Interviewer: The target is the tail protein from a viral metagenome, possibly one domain of it.
Target sequence: MRKFIRTETVVATINIKNAAGTLVDPGTSILVTITDSAGTDVVDGAAMTKTSTGIYYYNYTPGAATVLGYYIIKYATIDGGLTTIKRDNFVLVA
Starting nanobody: QVQLVESGGGLVQVGGSLRLSCVVSGSDFDAENIGWYRQAPGKRREMVADILDDGDILYAGSVKGRFTISRDNAKKTSYLQMNNVKPEDTGVYYCRLVNEEMYWGQGTQVTVSS
Structures and outcomes here are all computed, the outcomes from scores of the modelled interface, and none has been measured in an experiment. What happens with the mutant D50R + L52I + D54T + E101K?

Designer: It is predicted to be damaging, so the starting design remains the running best. Counting straight along the chain, positions 50, 52 and 54 sit in the second binding loop, CDR2, and 101 sits in the third, CDR3. D50R and E101K turn negative side chains positive, D54T removes a charge, and L52I only reshapes a greasy one. The model gives no reliable placement of the nanobody on the target before or after, so the contacts can't explain the result.

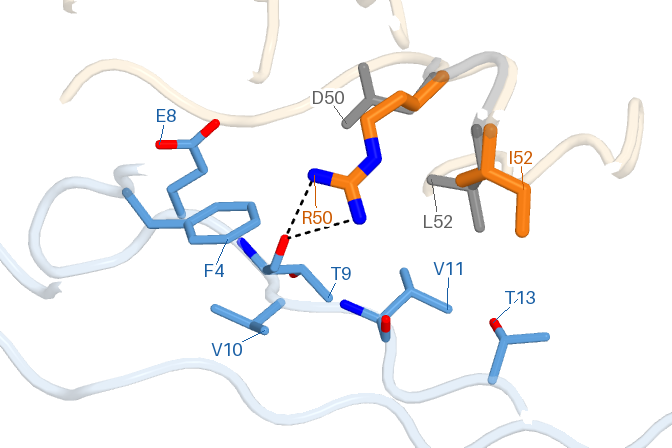
D50R and L52I in close-up, old side chains gray and new ones orange, with target residues F4, E8, T9, V10, V11 and T13 in blue. The close-ups each come from a single predicted structure, whose polar contacts are dashed; a bond that most other predictions lack is treated as absent in the text.

Interviewer: Next comes D54E + L58Q, both in CDR2. How does it do?

Designer: The mutant is computed to be unfavorable, and the starting design stays. D54E keeps the negative charge on a longer side chain, while L58Q replaces a greasy leucine with a polar glutamine. Again there is no dependable pose on either side of the change, so neither mutation can be blamed.

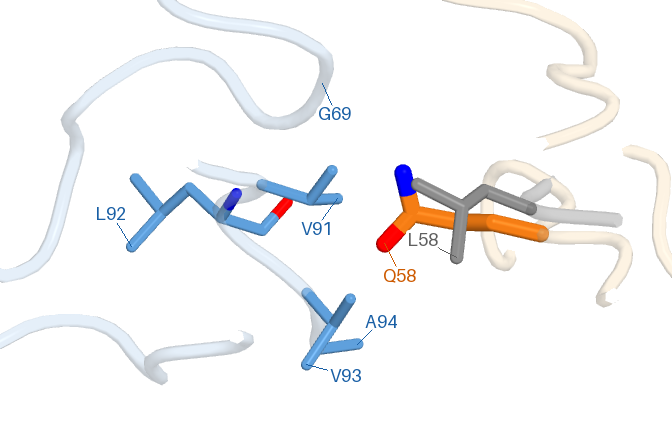
L58Q in close-up, with target residues G69, V91, L92, V93 and A94.

Interviewer: What about N33E + L58I + V98Y, one mutation in each binding loop?

Designer: This one is predicted to bind more weakly than the starting design, which is kept. N33E brings a negative charge into CDR1, L58I keeps CDR2 greasy with a different shape, and V98Y puts a large aromatic ring into CDR3. With no trustworthy placement to compare, the cause stays open.

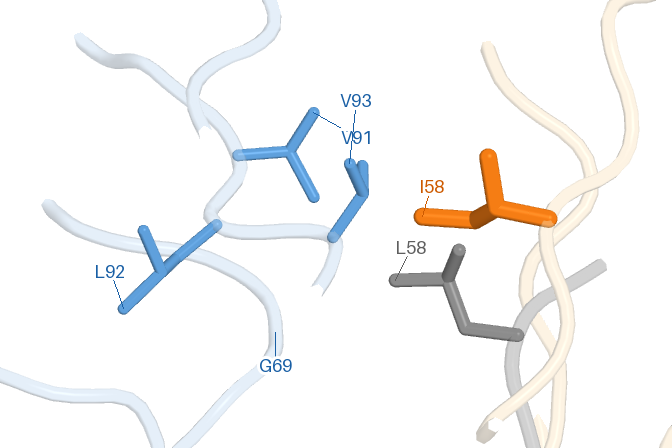
L58I in close-up, with target residues G69, V91, L92 and V93.

Interviewer: And N33Q + D54K + D56N + E100D?

Designer: The modelled interface deteriorates, and the start is still the running best. N33Q lengthens a polar CDR1 side chain, D54K and D56N strip negative charge from CDR2, and E100D shortens an acid in CDR3 without changing its charge. The model still can't place the nanobody reliably, so it offers no reason.

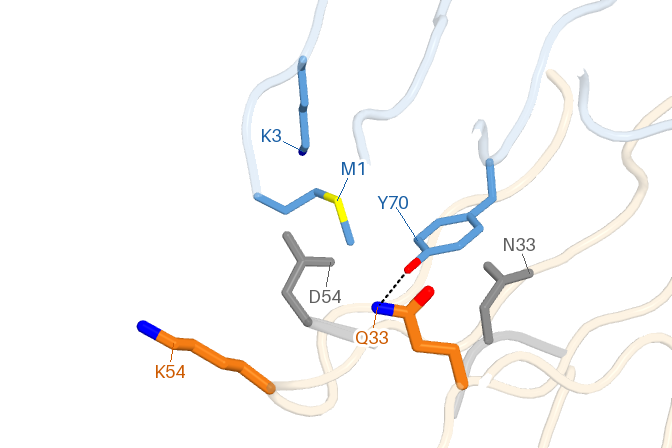
N33Q and D54K in close-up, with target residues M1, K3 and Y70.

Interviewer: Now E32K + N33P in CDR1, together with E100D + E101D in CDR3.

Designer: This mutant is predicted to be advantageous, and all four mutations are carried forward. There is now something to describe at the interface. P33 lies against the target's Y70, the backbone of D100 hydrogen-bonds to R87, and D101 forms salt bridges with K74 and R87. K32 makes no lasting contact. A likely contribution is the attraction between an acid at 101 and the target's positive side chains. E101 was already acidic, though, and with no earlier pose to compare, the gain belongs to the group.

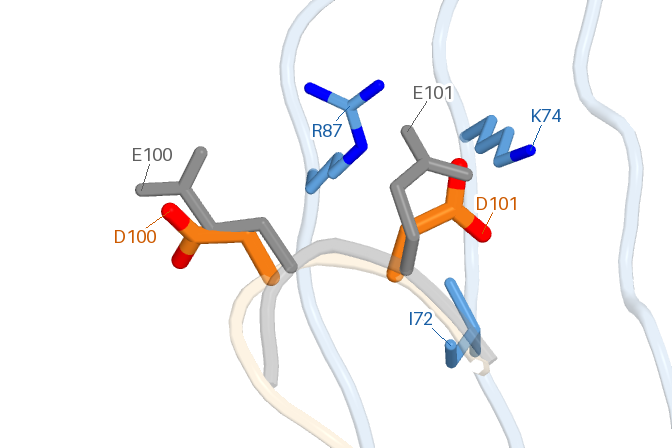
E101D and E100D in close-up, with target residues I72, K74 and R87.

Interviewer: On that new running best, what does D53Y + L58F + V98T do?

Designer: It is predicted to be strongly damaging, and the running best is unchanged. Beforehand, D53 touches M1, L58 lies against V93, and V98 rests on Y70. Afterwards the model loses any reliable placement. V98T may cost something by putting a polar group where a greasy one met Y70, but the larger rings at 53 and 58 arrive with it, and nothing separates the three.

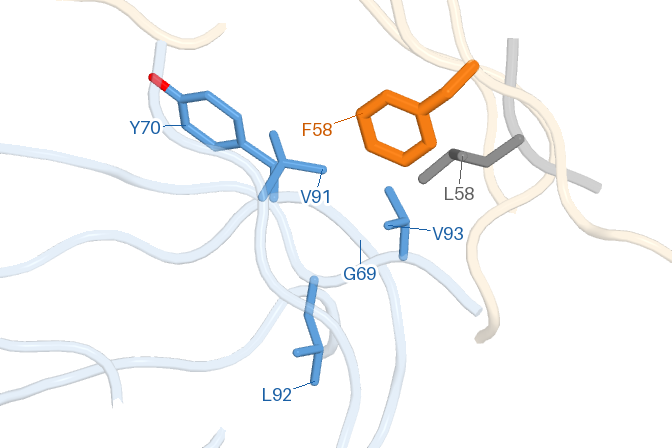
L58F in close-up, with target residues G69, Y70, V91, L92 and V93.

Interviewer: Then I34T + R96V + M102L, the first in CDR1 and the others in CDR3?

Designer: The modelled interface improves by a large margin, and all three mutations are kept. R96 only grazes S37 and Y70, whereas V96 sits firmly against Y70. L102 covers Y70 and I72, where M102 covered S37 and I72. At position 34 the backbone, not the threonine side chain, gains a hydrogen bond to Y70. Nearby, P33 reaches M1, and Y37 meets G69 and hydrogen-bonds through its side chain to the backbone of Y70. D100's backbone bond to R87 and W104's contact with A38 disappear. A plausible inference is that an uncharged, greasy side chain at 96 suits Y70 better than arginine, though the credit is shared.

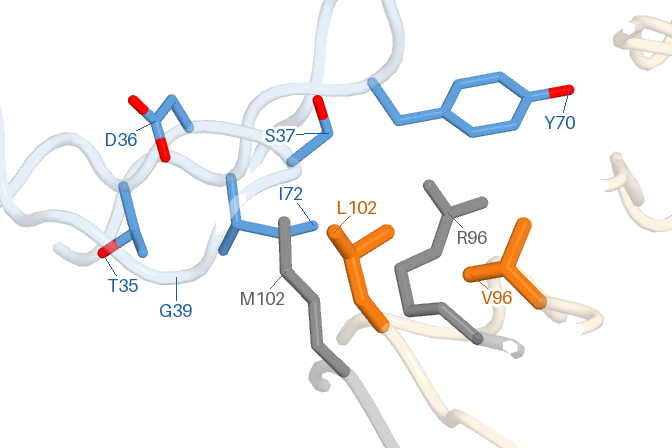
M102L and R96V in close-up, with target residues T35, D36, S37, G39, Y70 and I72.

Interviewer: What follows from P33A + L52V + D100R + D101Y?

Designer: A large predicted loss, so these mutations are dropped. In the running best, P33 touches M1 and Y70, L52 covers K3, Y70 and V91, D100 lightly touches I72 and R87, and D101 holds R87 through a salt bridge. The mutant has no dependable pose. One probable problem is charge: D100R sets a positive side chain near the target's positive R87, while D101Y removes the acid that paired with it. The smaller P33A and L52V may matter too.

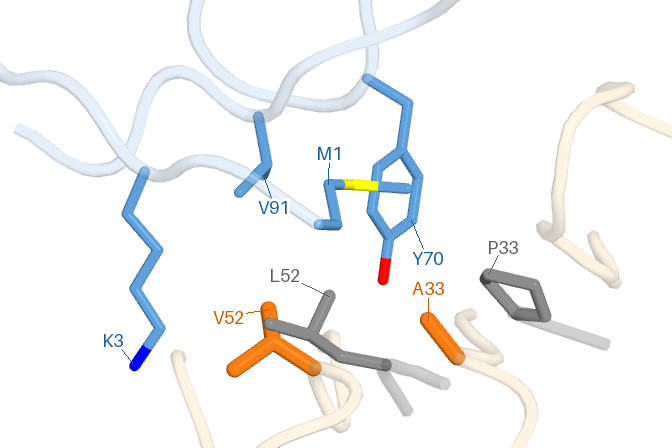
L52V and P33A in close-up, with target residues M1, K3, Y70 and V91.

Interviewer: How does D56P + D101N fare, with one mutation in CDR2 and one in CDR3?

Designer: It is computed to be unfavorable, and the running best stands. D56 makes a salt bridge with K3, and P56 makes no lasting contact. N101 still rests on R87 but has lost its salt bridge. Both mutations remove a negative charge facing a positive target residue, which probably explains the loss, though not how it divides between them.

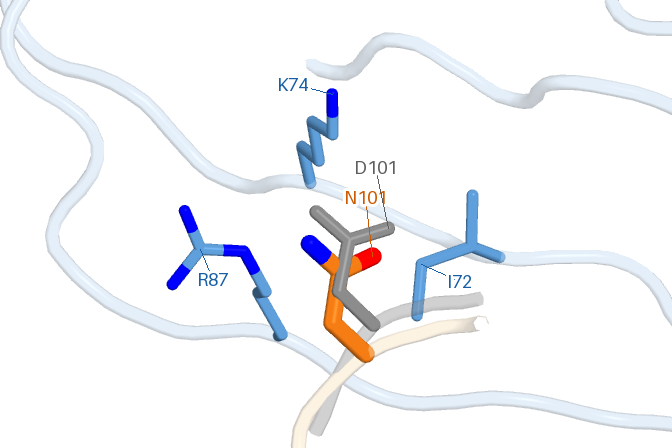
D101N in close-up, with target residues I72, K74 and R87.

Interviewer: T34V + D53E + N99S + L102M looks gentler on paper. What is the prediction?

Designer: Much weaker binding, so the running best stays. Yet the listed contacts largely survive. The backbone at 34 still bonds to Y70, and E53, like D53, touches M1 and hydrogen-bonds to its backbone. S99 lightly touches N89, where N99 had no lasting contact, and M102 covers Y70, Y71 and I72. These contacts don't explain so large a drop.

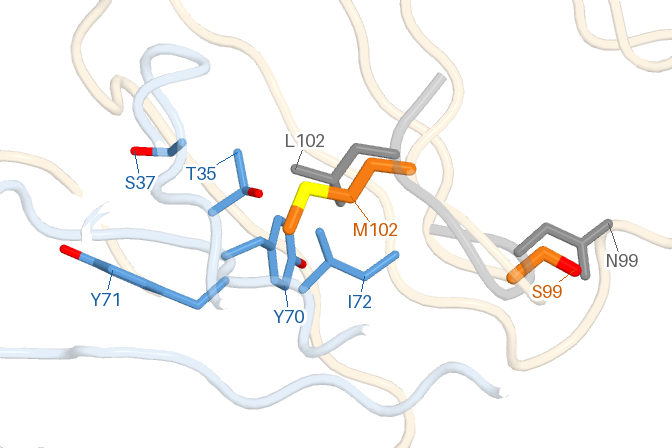
L102M and N99S in close-up, with target residues T35, S37, Y70, Y71 and I72.

Interviewer: D56S + L102E changes one charged position and one greasy one. What does it do?

Designer: The mutant is predicted to bind more weakly, and neither mutation is kept. S56 only skims K3, without the salt bridge D56 had. E102 makes light contact with Y70, Y71, I72 and N89, where L102 sat snugly on Y70 and I72. The likely reason is a polarity mismatch at both sites: a neutral side chain facing lysine, and a charged one facing a largely greasy patch.

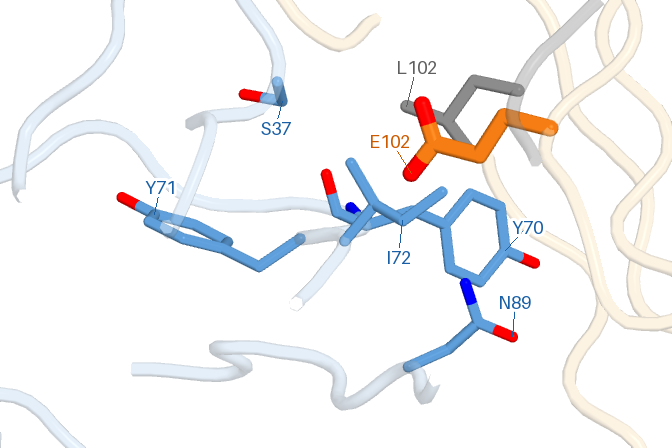
L102E in close-up, with target residues S37, Y70, Y71, I72 and N89.

Interviewer: And T34V + D50N + L52R + D101H?

Designer: This is predicted to be severely damaging, leaving the running best in place. The old contacts are the backbone bond from T34 to Y70, D50 against Y70, L52 across K3, Y70 and V91, and D101 paired with R87. None can be traced in the mutant, which has no reliable pose. L52R is a reasonable suspect, since it places a positive charge where leucine lay beside the positive K3, but the other three changes can't be cleared.

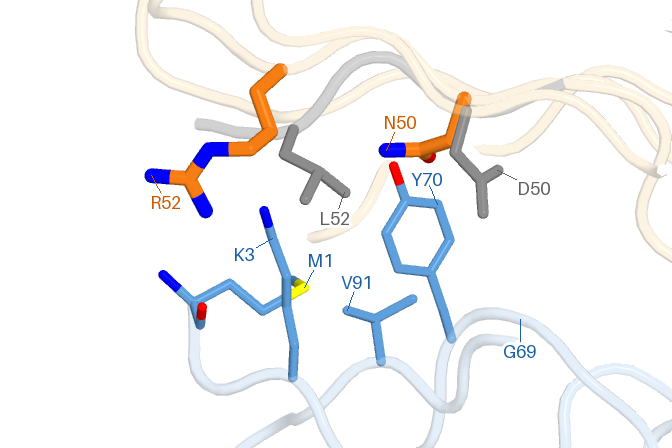
L52R and D50N in close-up, the mutant laid onto the earlier pose, with target residues M1, K3, G69, Y70 and V91.

Interviewer: What about D56E + D100S?

Designer: It is predicted to be tolerated, with the result about level, so the running best is not replaced. E56 keeps the salt bridge with K3, though it rests less closely on that residue. S100 lightly touches I72 and R87, just as D100 does. Keeping the negative charge at 56 probably helps hold the level, and D100 has no firm contact to lose here.

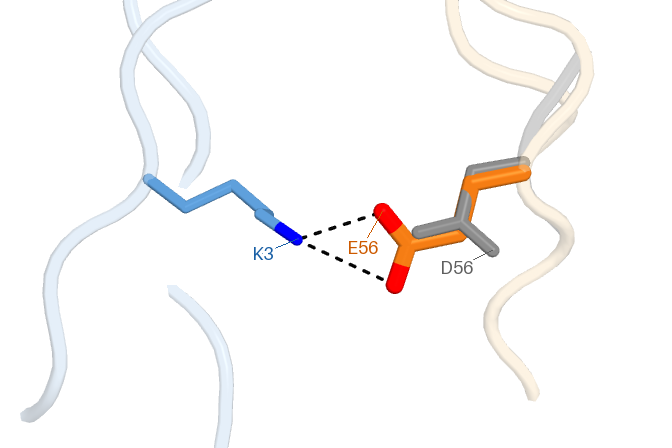
D56E in close-up, with target residue K3.

Interviewer: D50S + L58I stays within CDR2. What happens?

Designer: The modelled interface deteriorates badly, and the mutations are discarded. S50 still touches Y70 and I58 still touches V93, so the mutated positions themselves don't show why. The visible losses lie elsewhere: R44 leaves A38, the side chain of R45 no longer hydrogen-bonds to the backbone of S37, and D101 no longer rests on R87. How the two mutations lead to that is unclear.

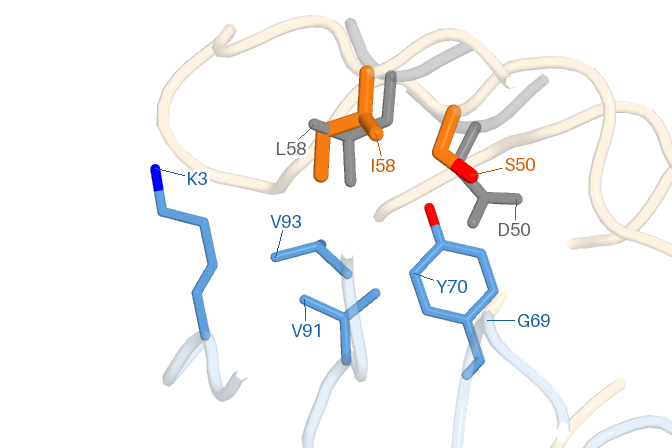
L58I and D50S in close-up, with target residues K3, G69, Y70, V91 and V93.

Interviewer: Now D56E returns, this time as D56E + V98L.

Designer: It is computed to be favorable, and both mutations join the running best. E56 again keeps its salt bridge with K3. L98 lies against Y70 and N89, while V98 also touched M1. D100 now rests on R87 and forms a salt bridge with it, and P33 lets go of M1. The larger greasy side chain at 98 may suit Y70. D56E was roughly neutral beside D100S, but no mutant tests V98L alone.

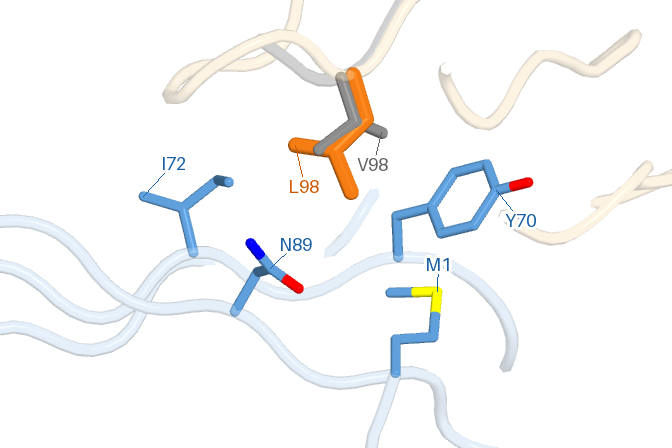
V98L in close-up, with target residues M1, Y70, I72 and N89.

Interviewer: From there, how does P33M + D50T + I51V + D101E compare?

Designer: It is predicted to be far worse, and the running best holds. M33 still touches Y70, but T50, V51 and E101 make no lasting contact. That costs D50's contact with Y70, the backbone bond from 51 to Y70, and D101's salt bridge with R87. The backbone bond from 34, Y37's contact with G69 and L52's contact with Y70 go as well. D54 pairs with K3 and W104 reaches Y70, evidently without making up for it. E101 has the same charge as D101, so its extra length may be what fails to fit.

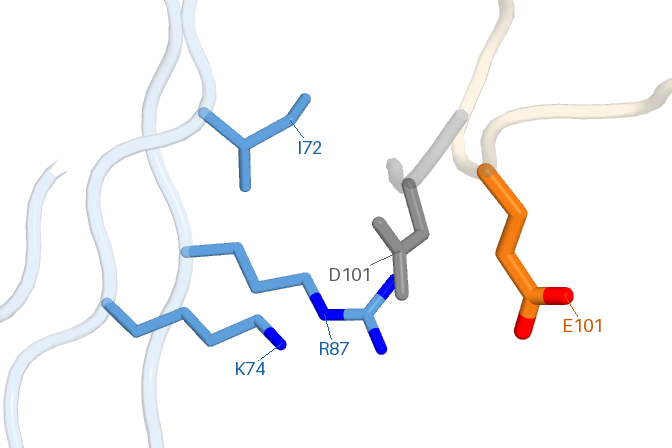
D101E in close-up, with target residues I72, K74 and R87.

Interviewer: T34L + L58V + L98M + D100E: four modest swaps. What is the outcome?

Designer: The mutant is predicted to be damaging, so none is adopted. L34 keeps its backbone bond to Y70, V58 stays on V93, and M98 touches M1 as well as Y70 and N89. P33 regains M1, and E56 rests on K3. The clear loss is at 100, where E100 only brushes I72 and R87 and has no salt bridge. That may contribute, but the four changes aren't separated.

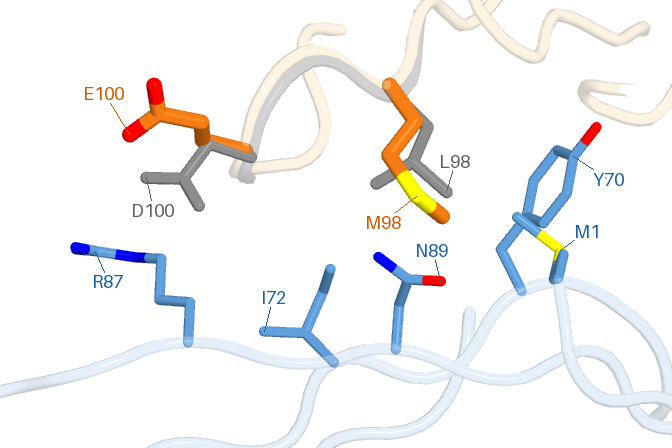
L98M and D100E in close-up, with target residues M1, Y70, I72, R87 and N89.

Interviewer: And P33N + T34I + V96R + D100E? Three of those bring back starting residues.

Designer: The predicted loss is large, and the running best is unchanged. P33 and V96 both rest on Y70, the backbone at 34 bonds to it, and D100 pairs with R87. In the mutant no reliable placement remains. Returning a charged arginine to 96, beside the aromatic Y70, is a likely liability, though the result belongs to all four mutations.

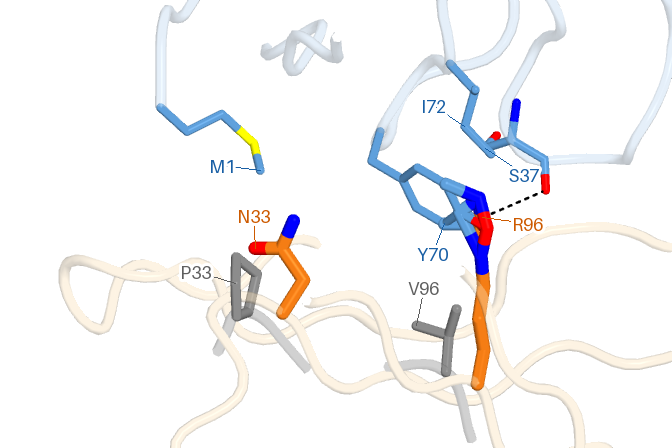
V96R and P33N in close-up, with target residues M1, S37, Y70 and I72.

Interviewer: Which design is the overall best, then?

Designer: The one completed by D56E + V98L. Relative to the start it carries E32K + N33P + I34T + D56E + R96V + V98L + E100D + E101D + M102L, and it is predicted to be far better.
Final design: QVQLVESGGGLVQVGGSLRLSCVVSGSDFDAKPTGWYRQAPGKRREMVADILDDGEILYAGSVKGRFTISRDNAKKTSYLQMNNVKPEDTGVYYCVLLNDDLYWGQGTQVTVSS

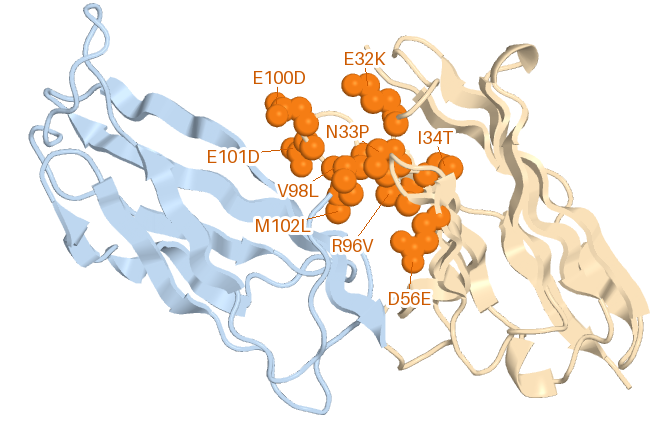
The whole final complex, target pale blue and nanobody pale orange, with the side chains that differ from the start as orange spheres.

Interviewer: So what does this target want from a binder?

Designer: The predictions favor a greasy surface around the target's Y70, framed by acids. P33, L52, V96, L98 and L102 all touch Y70, and L58 covers V93. Charge at 96 or 102, or a polar threonine at 98, appears only in losing mutants. Swaps between greasy residues are not automatically safe either: those at 52 and 58 all sit in losing mutants, though always with other changes.

Acids are favored opposite the target's positive residues. At 56, aspartate and glutamate both pair with K3, while serine and proline lose that bond. At 101, aspartate pairs with R87, and neither asparagine nor the longer glutamate keeps the pairing. At 100, aspartate is the best supported choice, although serine was tolerated when that contact was weak. Positive charge near K3 or R87 is best avoided.

D50 and D53 are also worth keeping, since every mutant that changes them loses, though never through that change alone. The framework helps too: Y37, R44, R45 and M47 reach the target's loops around D36 to T40 and L68 to G69. Position 34 contributes through its backbone, so its side chain matters less clearly. All of this is what the models favor, and whether the nanobody really binds remains unknown.